# A nanobody against a putative ABC transporter ATP-binding protein

Target, a bacterial putative ABC transporter ATP-binding protein: MQSHSSQDGVYPVVEPNAQGIVINNGSLQFADADAPLFSQLNLTFKQGSWSSVLGKSGCGKTSLLRLMAGLLPNNVHWSGTIHSSFANPLSESIAYMAQQDLLMPWLTVIDNVCFSDRFASTKLTKAQQAQRKQQASVLLVKLGLSGQEQVYPRQLSGGMKQRVALARTLMQDKPIVLMDEPFSALDAVTRYRLQDLACEMLAGKTVVLITHDPQEALRLSNRIYLMQSSESVETVAVPVGDAPRLISAEMAQLQQSIIEQLGGRGE

Starting binder, a 117-residue nanobody: QLQLVESGGGLVQAGGSMRLSCAASGSFATVFSGWHRQAPGKQRELVAAIYLGITAYDDSVKGRFTISRDNTKNTVYLQMNSLKVEDTAVYYCARLVLDGSDSYWYWGQGTQVTVSS

This is the structural model for those sequences.
Amino acid sequence: MQSHSSQDGVYPVVEPNAQGIVINNGSLQFADADAPLFSQLNLTFKQGSWSSVLGKSGCGKTSLLRLMAGLLPNNVHWSGTIHSSFANPLSESIAYMAQQDLLMPWLTVIDNVCFSDRFASTKLTKAQQAQRKQQASVLLVKLGLSGQEQVYPRQLSGGMKQRVALARTLMQDKPIVLMDEPFSALDAVTRYRLQDLACEMLAGKTVVLITHDPQEALRLSNRIYLMQSSESVETVAVPVGDAPRLISAEMAQLQQSIIEQLGGRGE
Amino acid sequence: QLQLVESGGGLVQAGGSMRLSCAASGSFATVFSGWHRQAPGKQRELVAAIYLGITAYDDSVKGRFTISRDNTKNTVYLQMNSLKVEDTAVYYCARLVLDGSDSYWYWGQGTQVTVSS
């Protein structure tokens, strides 16, 4: 019997549970690789909370998000289990923000931001469409992109494209949001402010954040994972209190501890 | 290194059905798979797409056309039902793929669909 679906051996069969997304003994290997990209991966992305994944490049963080979003190529093999409290296929419950902006070059900024409205199972009325564009316009102002609604991606800087991609992600109404370094191209003040905005807009959602910035993870996350090798994942203590957190002495100490666990000092 | 091969076009009677296929060589993460069409004297327009896992349709084809993907065959399909004469066009498949830190657009060569009255 042949398998013909996206649930083929490329992508895991997701089993129900009430905890969010739980990965047990996950292993992922590209067909032309000598060894798995990662193995014995154990992670929980708790429902209604933020989880961050930090770690060294090449340990499979991006591939893990792409696996969950159904975006890996067909030359991968998965083993292990995934349990989820979300509807199958898991990818249909996900808004995914890639590290690349992935804006459609023939659409204006506002049309990129509202692109998910084309996917609504019920066609939006003209009034509903106008309301969505107004909401997107308000969001673009908050993202520092006032007046850019009718320009095209080629007219934007890299940092502006990233903010448009963030707006597109925030405008989707999905219970799971996966973001791969969503704030990396931003100056520090803008980054801080947009982290606060994302926290507000994603309240109640299940969020997975890949970041290289320990402060970002500590500011936003209920759980932090360190993926330092293909076979090790460690958890990190997070400050007490609700996200987004203010900078504190406790946060600075935890940040230093994370840097030391990653094997770096200074820089 | 990615090549897209479209197939399935041809002549069909109004009210009929047809399925287009777009097979890809290579193994890249694909974040957009879609179909555009260009009728004589008109601009190329997006017909249907799967983008970041979400399916979209132009209003003129919604309810009649279905886009789908078979990951084992690395192929994207466009099932076209209740065809109308105004659906006559050259249909182009397109993909946005990720390769390392970059992204690249690939386009097929086009396949003619002709709907007779």
């Amino acid at each position: 019997m042949q398998s013909h679906s996206s649930q083929d051996g490329v992508y895991p069969v997701v089993e129900p549970n009430a905890q969010g997304i739980v990965i047990n003994n996950g292993s992922l290997q590209f067909a032309d690789a000598d060894a798995p990209l990662f193995s014995q991966l154990n992670l929980t992305f708790k429902q209604g909370s933020w989880s961050s994944v930090l770690g060294k490049s090449g340990c499979g963080k991006t591939s893990l998000l792409r696996l969950m979003a159904g975006l890996l190529p067909n030359n991968v093999h998965w083993s292990g289990t995934i349990h989820s409290s979300f509807a199958n296929p898991l990818s249909e419950s996900i808004a995914y923000m890639a590290q690349q902006d992935l804006l459609m070059p023939w659409l204006t900024v506002i049309d990129n931001v509202c692109f998910s409205d084309r996917f609504a199972s019920t066609k939006l009325t003209k009034a509903q469409q106008a309301q969505r564009k107004q909401q997107a316009s308000v969001l673009l102002v908050k993202l520092g992109l006032s007046g850019q609604e009718q320009v095209y991606p080629r007219q934007l800087s890299g940092g502006m494209k990233q903010r448009v991609a963030l707006a597109r992600t925030l405008m989707q109404d999905k219970p799971i949001v996966l973001m791969d370094e969503p704030f990396s191209a931003l100056d520090a003040v803008t980054r801080y402010r947009l982290q606060d905005l994302a926290c507000e807009m994603l309240a109640g959602k299940t969020v997975v954040l890949i970041t290289h910035d320990p402060q970002e993870a500590l500011r936003l996350s209920n759980r932090i994972y360190l993926m330092q090798s293909s076979e090790s994942v460690e958890t990190v203590a997070v400050p007490v209190g609700d996200a987004p957190r203010l900078i504190s002495a406790e946060m600075a100490q935890l940040q230093q501890s994370i840097i030391e666990q990653l094997g770096g000092r200074g820089e | 290194q990615l090549q897209l091969v479209e197939s399935g076009g041809g002549l069909v009677q109004a009210g009929g059905s047809m399925r287009l296929s777009c097979a890809a060589s290579g193994s890249f993460a694909t974040v957009f798979s879609g179909w555009h069409r260009q009728a004589p004297g008109k601009q190329r327009e997006l017909v249907a797409a799967i983008y970041l896992g979400i399916t979209a349709y132009d209003d003129s084809v919604k309810g009649r056309f279905t886009i789908s993907r078979d990951n084992t065959k690395n192929t994207v399909y466009l099932q076209m039902n209740s065809l109308k004469v105004e659906d006559t066009a050259v249909y182009y498949c397109a993909r946005l793929v990720l390769d390392g830190s970059d992204s690249y657009w690939y386009w097929g060569q086009g396949t003619q669909v002709t709907v007779s009255s």

The site combines loops and helices. The target's Leu102, Met104, Pro105 and Trp106 form a hydrophobic stretch of loop near the helical Phe115 and Phe119, while its Arg66, Asn74, Gln100, Arg118 and Arg168 offer polar groups. Numbering is sequential along each chain and follows no antibody scheme.

All structures and binding effects here are computed predictions, not experimental findings. Each step makes two substitutions in the parent, the best design so far.

Step 1. Y51W and S101N alter CDR2 and CDR3. Binder Tyr51 rests against target Met104, Phe115 and Arg168, hydrogen-bonding to Arg168 and the Leu102 backbone; binder Ser101 grazes target Gln100. Under these substitutions, predicted affinity holds about steady, and the parent stays. Trp51 gives up those hydrogen bonds but also reaches target Ser116 and Phe119, while Asn101 remains peripheral. Broader packing may offset the lost bonds.

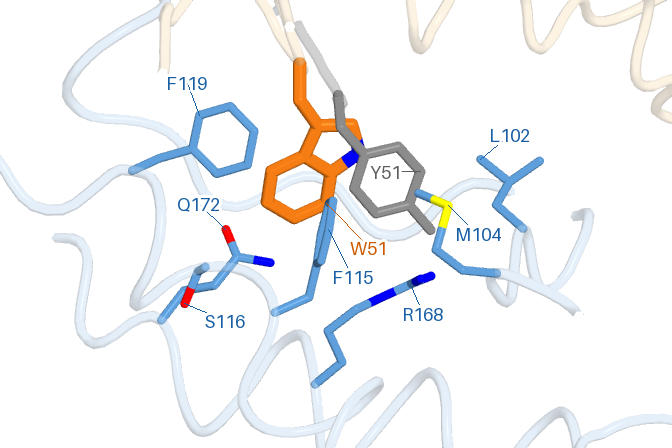
Y51W among target Leu102, Met104, Phe115, Phe119 and Arg168, with the old side chain gray, the new one orange and target residues blue. Only one of the repeated predictions is pictured each time, with dashes for its possible hydrogen bonds; the text goes by what most predictions agree on, which may be fewer bonds.

Step 2. L52E and S103L replace two lightly engaged residues: Leu52 brushes target Tyr96, Leu102 and Arg168, and Ser103 brushes target Leu102. The model says the pair greatly weakens the interface, and it is discarded. No reliable pose emerges. A carboxylate may be costly to desolvate beside hydrophobic groups, but either substitution could be responsible.

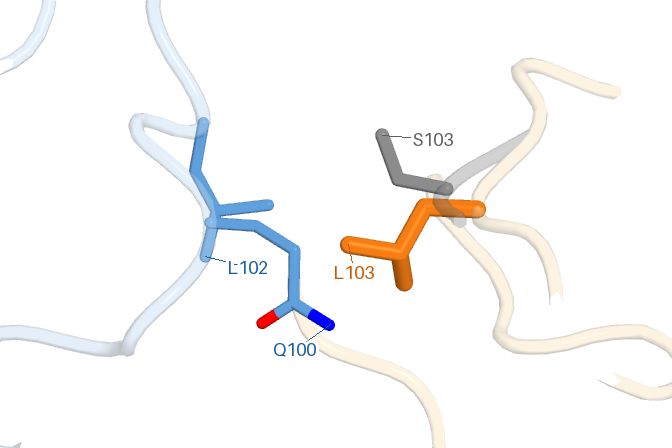
S103L, laid onto the parent's pose, beside target Gln100 and Leu102.

Step 3. Consider Y57N with L98Y. Binder Tyr57 skims target Arg118, while binder Leu98 lies against target Arg66 and Gln100. The pair hurts predicted binding severely and is dropped. Asn57 keeps its marginal contact, but Tyr98 loses target Gln100, as does the backbone hydrogen bond from binder Gly100. The larger ring plausibly unseats this part of CDR3.

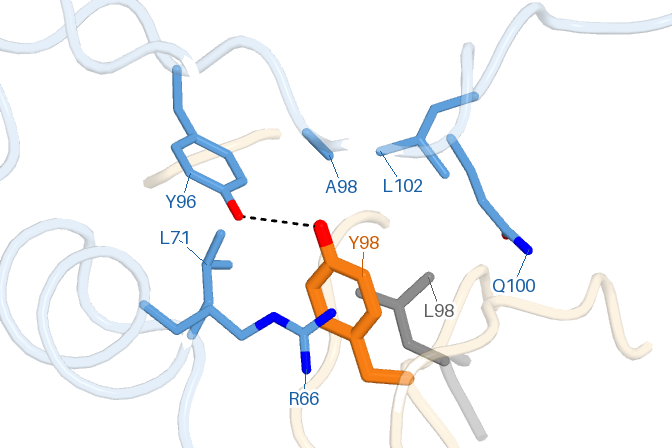
L98Y near target Arg66, Tyr96, Gln100 and Leu102.

Step 4. L98R replaces the same leucine against target Arg66 and Gln100, and D102G removes an aspartate at the fringe of that glutamine. This variant is predicted to bind far more loosely, so the parent stands. Its pose is too uncertain to assign contacts. Repulsion from target Arg66 and added loop flexibility from glycine are both possible causes.

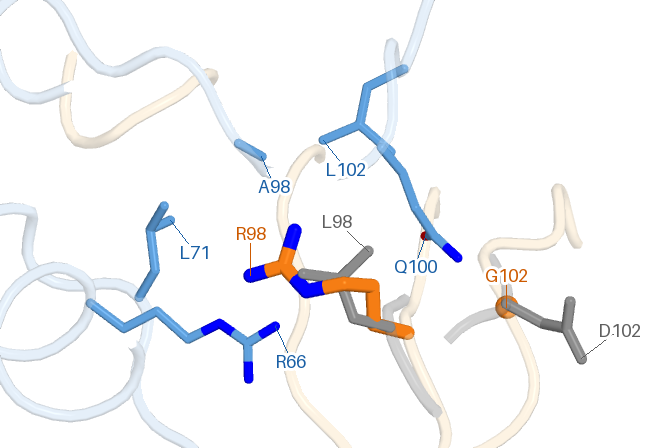
L98R and D102G with target Arg66, Gln100 and Leu102.

Step 5. I54L reshapes the side chain lying on target Phe119, and L98G removes the one meeting target Arg66 and Gln100. Under this pair, computed affinity falls steeply, and neither substitution is kept. The complex cannot be placed with confidence. Glycine, which sacrifices both packing and backbone restraint, is the likelier cause, although I54L is not tested alone.

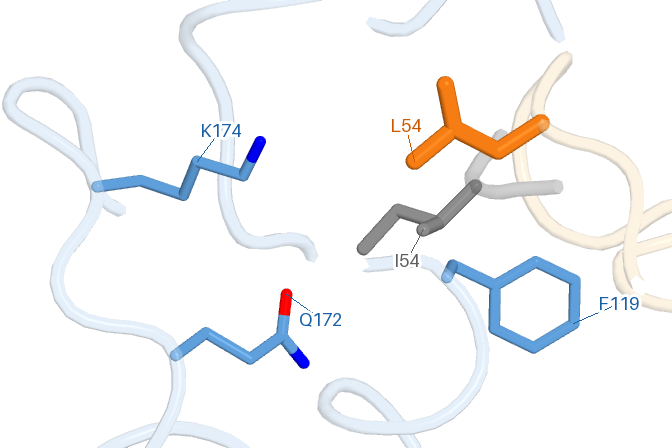
I54L beside target Phe119, Gln172 and Lys174.

Step 6. L52R and L96Y replace Leu52, loosely adjoining target Tyr96, Leu102 and Arg168, and Leu96, seated on target Leu102. The modelled interface weakens, and the parent is retained. The pose shifts: Arg52 hydrogen-bonds to the backbone of target Ala69, Ser91 and Ile94, and the new tyrosine still meets target Leu102. Binder Tyr51, however, loses its hydrogen bonds and its contact with target Met104. The new bonds apparently do not repay the rearrangement.

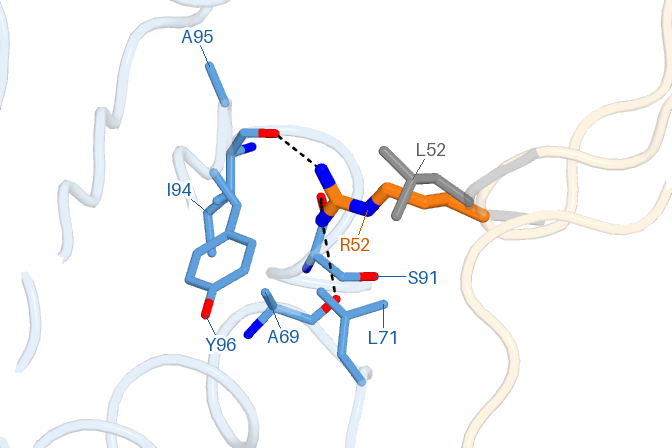
L52R, with the parent laid onto the new pose, near target Ala69, Ser91 and Ile94.

Step 7. Take F28Y with Y57N. Binder Phe28 only grazes target Pro73, as binder Tyr57 does target Arg118. The pair helps predicted binding, and the variant becomes the parent. Both new residues remain marginal, Tyr28 by target Pro73 and Asn57 by target Lys123. Elsewhere, binder Phe32 gains target Phe115, and binder Ala49 and Tyr51 gain target Phe119, though Tyr51 loses its hydrogen bonds and its packing against target Arg168. Better seating on the phenylalanines may explain the gain. The result also points to L98Y as the liability in step 3.

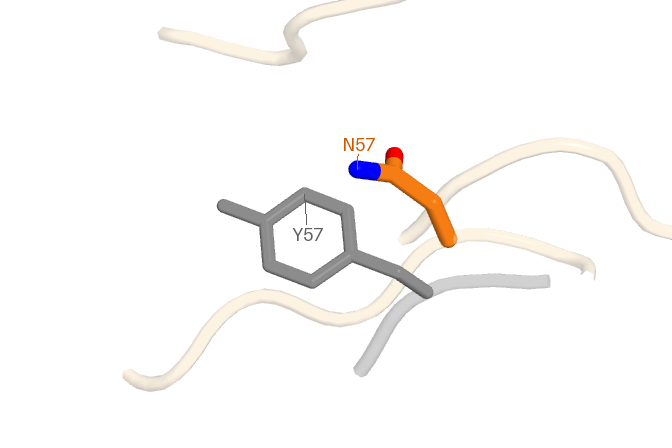
Y57N, with no target residue close enough to be drawn.

Step 8. F32W and L98Y enlarge Phe32, which contacts target Met104, Trp106 and Phe115, and Leu98, now against target Arg66, Gln100 and Leu102. The variant is expected to bind much more loosely and is set aside. It has no dependable pose. The loss fits the earlier results at binder position 98, but the share due to Trp32 is unknown.

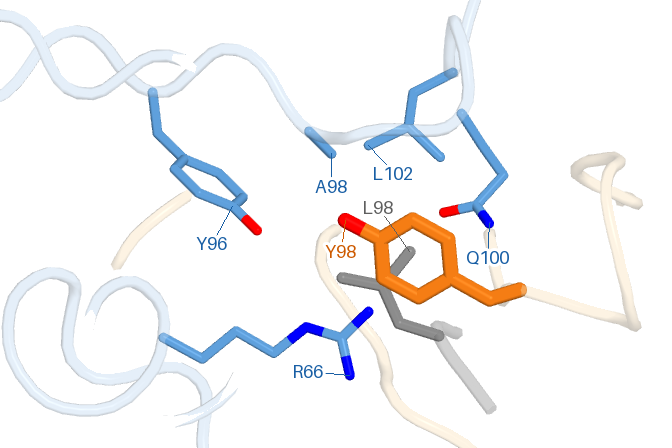
L98Y among target Arg66, Tyr96, Ala98, Gln100 and Leu102.

Step 9. F32W is now paired with Y51H. Both original rings touch target Met104 and Phe115; Phe32 also reaches target Trp106, and Tyr51 target Phe119. Under these substitutions, predicted affinity drops sharply, and the parent stays. Trp32 loses target Phe115, while His51 hydrogen-bonds to target Arg168 but loses target Phe119. Binder Ala49 also leaves that ring, and the salt bridge from binder Asp59 to target Lys123 disappears. The polar gain seems a poor exchange for aromatic packing.

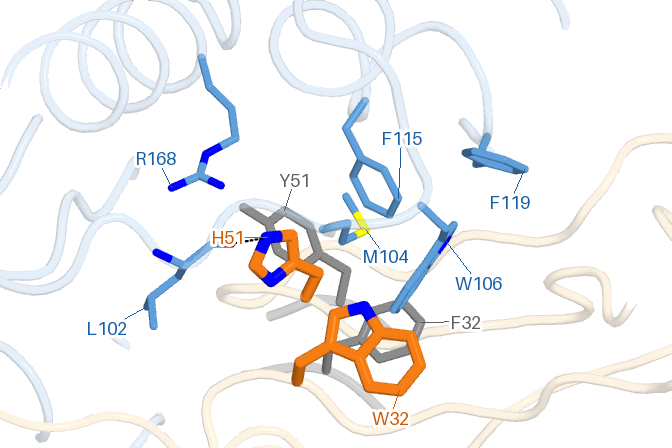
Y51H and F32W with target Met104, Trp106, Phe115, Phe119 and Arg168.

Step 10. A29E and D58Y change Ala29, faintly touching target Arg66, Leu71 and Pro73, and Asp58, faintly touching target Arg118. The model indicates a weaker interface, and the pair is not kept. Yet Glu29 forms a salt bridge with target Arg66 and lies against target Leu72 and Pro73, while Tyr58 packs and hydrogen-bonds with target Arg118. These contacts do not explain the loss.

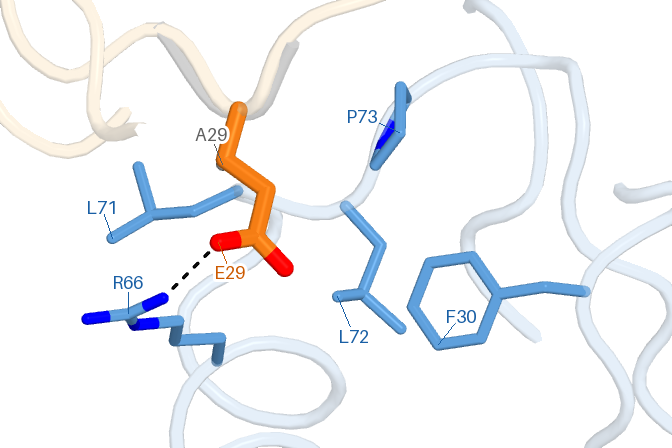
A29E beside target Arg66, Leu71, Leu72 and Pro73.

Step 11. Consider I54R with S101D. Binder Ile54 rests on target Phe119, and binder Ser101 skims target Gln99 and Gln100. The pair improves predicted binding and is carried forward in a new parent. Arg54 keeps the contact with target Phe119, despite the nearby positive charge of target Lys174. The Asp101 backbone hydrogen-bonds to target Gln100, and binder Ser27 gains a bond to the backbone of target Asn74. Arginine can lie favorably against an aromatic ring, and the added bonds may steady the loops, but neither substitution can be credited alone.

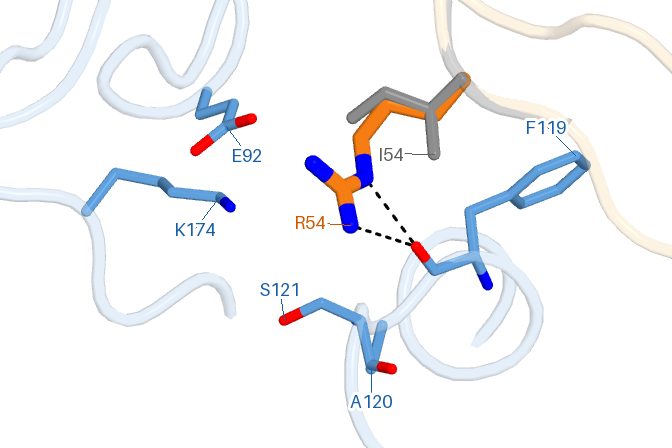
I54R near target Glu92, Phe119 and Lys174.

Step 12. Y51F removes the hydroxyl from the ring contacting target Met104, Phe115 and Phe119, and N57W replaces a residue with no persistent contact. The variant is predicted to bind much like the parent, which is retained. Phe51 keeps target Met104 and Phe115, exchanging Phe119 for Leu102 and Arg168, and Trp57 bonds backbone to backbone with target Arg118. Binder Phe32 loses target Trp106 and Phe115. Gains and losses seem to cancel, and the hydroxyl appears dispensable in this pairing.

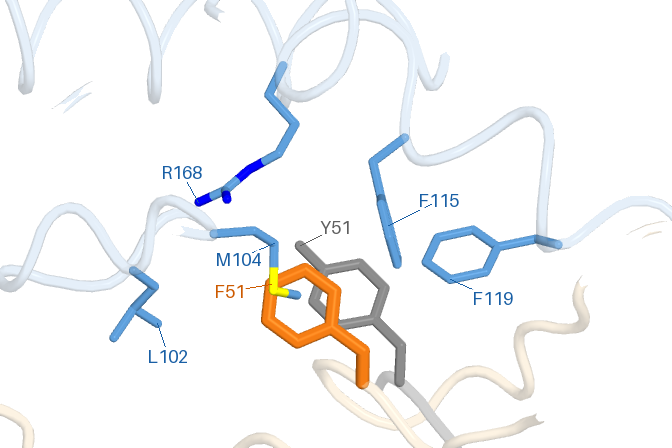
Y51F among target Leu102, Met104, Phe115, Phe119 and Arg168.

Step 13. A29L and R54Y replace Ala29, at the edge of target Leu71 and Pro73, and Arg54, on target Phe119 near Lys174. Under this pair, computed affinity falls a long way, and the parent stands. Leu29 meets target Arg66, Leu71 and Leu72. Tyr54 keeps target Phe119 and hydrogen-bonds to target Lys174 and the backbone of Ser91 and Glu92. However, binder Ser27 loses its bond to the target Asn74 backbone, and binder Ala49 and Leu98 lose target Phe119 and Arg66, respectively. The new contacts may displace more valuable ones.

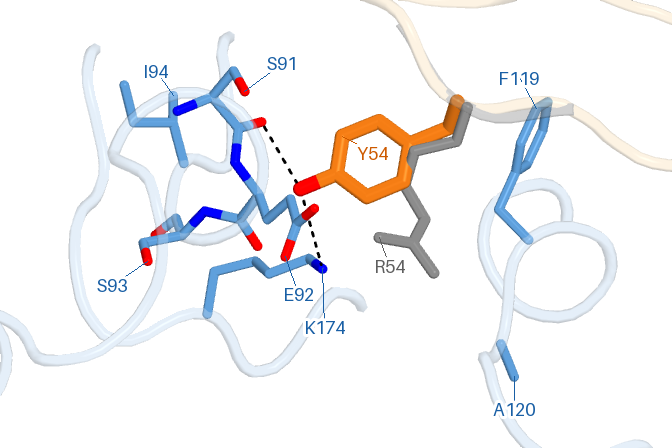
R54Y near target Ser91, Glu92, Phe119 and Lys174.

Step 14. L96F and D102S alter Leu96, lying on target Leu102, and the binder's Asp102, whose backbone bonds to target Gln100. The model says the interface weakens greatly, and the pair is discarded. Phe96 still contacts target Leu102, but Ser102 loses the hydrogen bond. Aspartate may help shape the loop, or the larger ring may fit poorly.

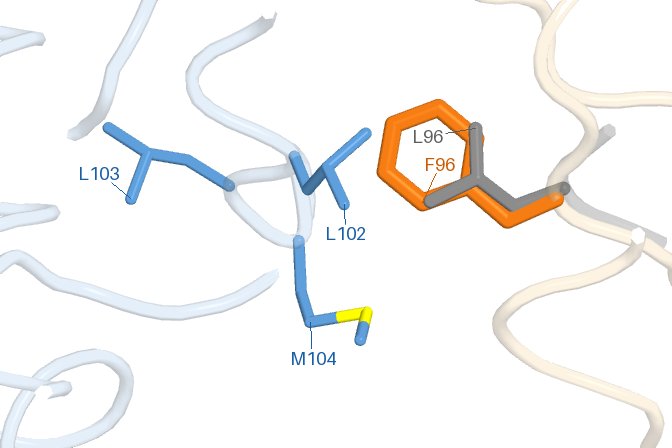
L96F beside target Leu102, Leu103 and Met104.

Step 15. Take Y51A with S103T. Binder Tyr51 spans target Met104, Phe115 and Phe119, and binder Ser103 now sits against target Gln100. The pair badly hurts predicted binding and is dropped. Ala51 retains only target Phe119. Thr103 adds target Leu102, but binder Leu98 and Asp102 lose their hold on target Gln100. Removing the ring probably leaves a gap, and disturbance of CDR3 may compound it.

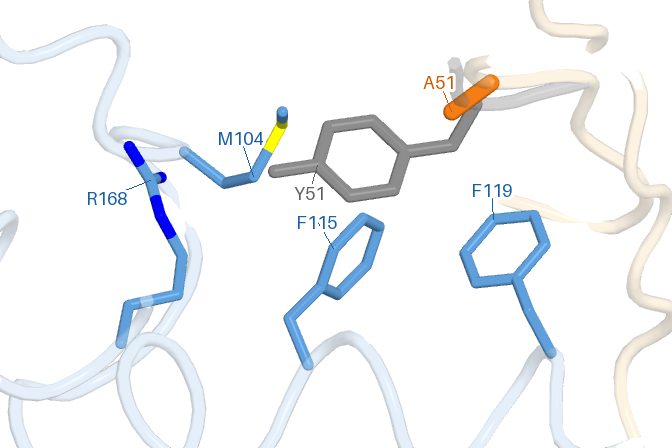
Y51A with target Met104, Phe115, Phe119 and Arg168.

The best design is that of step 11, which carries F28Y, I54R, Y57N and S101D. It is predicted to bind far better than the starting nanobody, with a confidently modelled interface.

Final sequence: QLQLVESGGGLVQAGGSMRLSCAASGSYATVFSGWHRQAPGKQRELVAAIYLGRTANDDSVKGRFTISRDNTKNTVYLQMNSLKVEDTAVYYCARLVLDGDDSYWYWGQGTQVTVSS

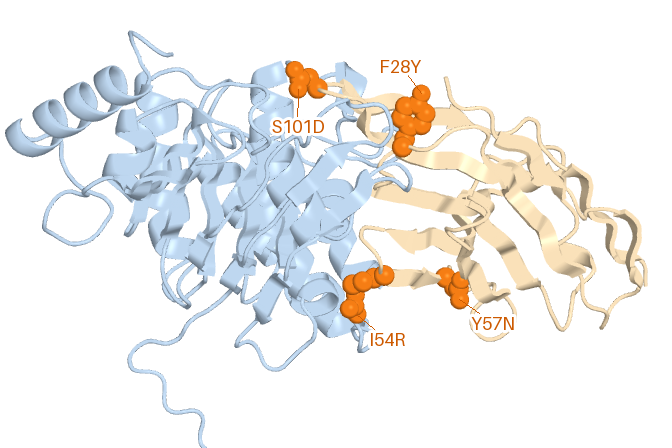
The whole final complex, with the target pale blue, the binder pale orange and the side chains that differ from the start as orange spheres.

Against this target, the predictions favor aromatic coverage of the hydrophobic patch. Binder Phe32 and Tyr51 together cover target Met104, Trp106, Phe115 and Phe119, supported by binder His36, Ala49 and Trp105. Binder position 51 accepts tyrosine, phenylalanine or tryptophan, whereas variants with histidine or alanine there, or tryptophan at 32, fare poorly. At binder position 54, isoleucine or arginine can cover target Phe119.

The predictions also favor a CDR3 that keeps leucines at 96 and 98 and offers the backbone of Gly100, Asp101 and Asp102 to target Gln100. Every variant replacing either leucine loses predicted affinity, although each carries a second substitution. The changes to avoid are those that disturb this loop or the aromatic packing, and extra hydrogen bonds or salt bridges at the rim are no assurance of better predicted binding.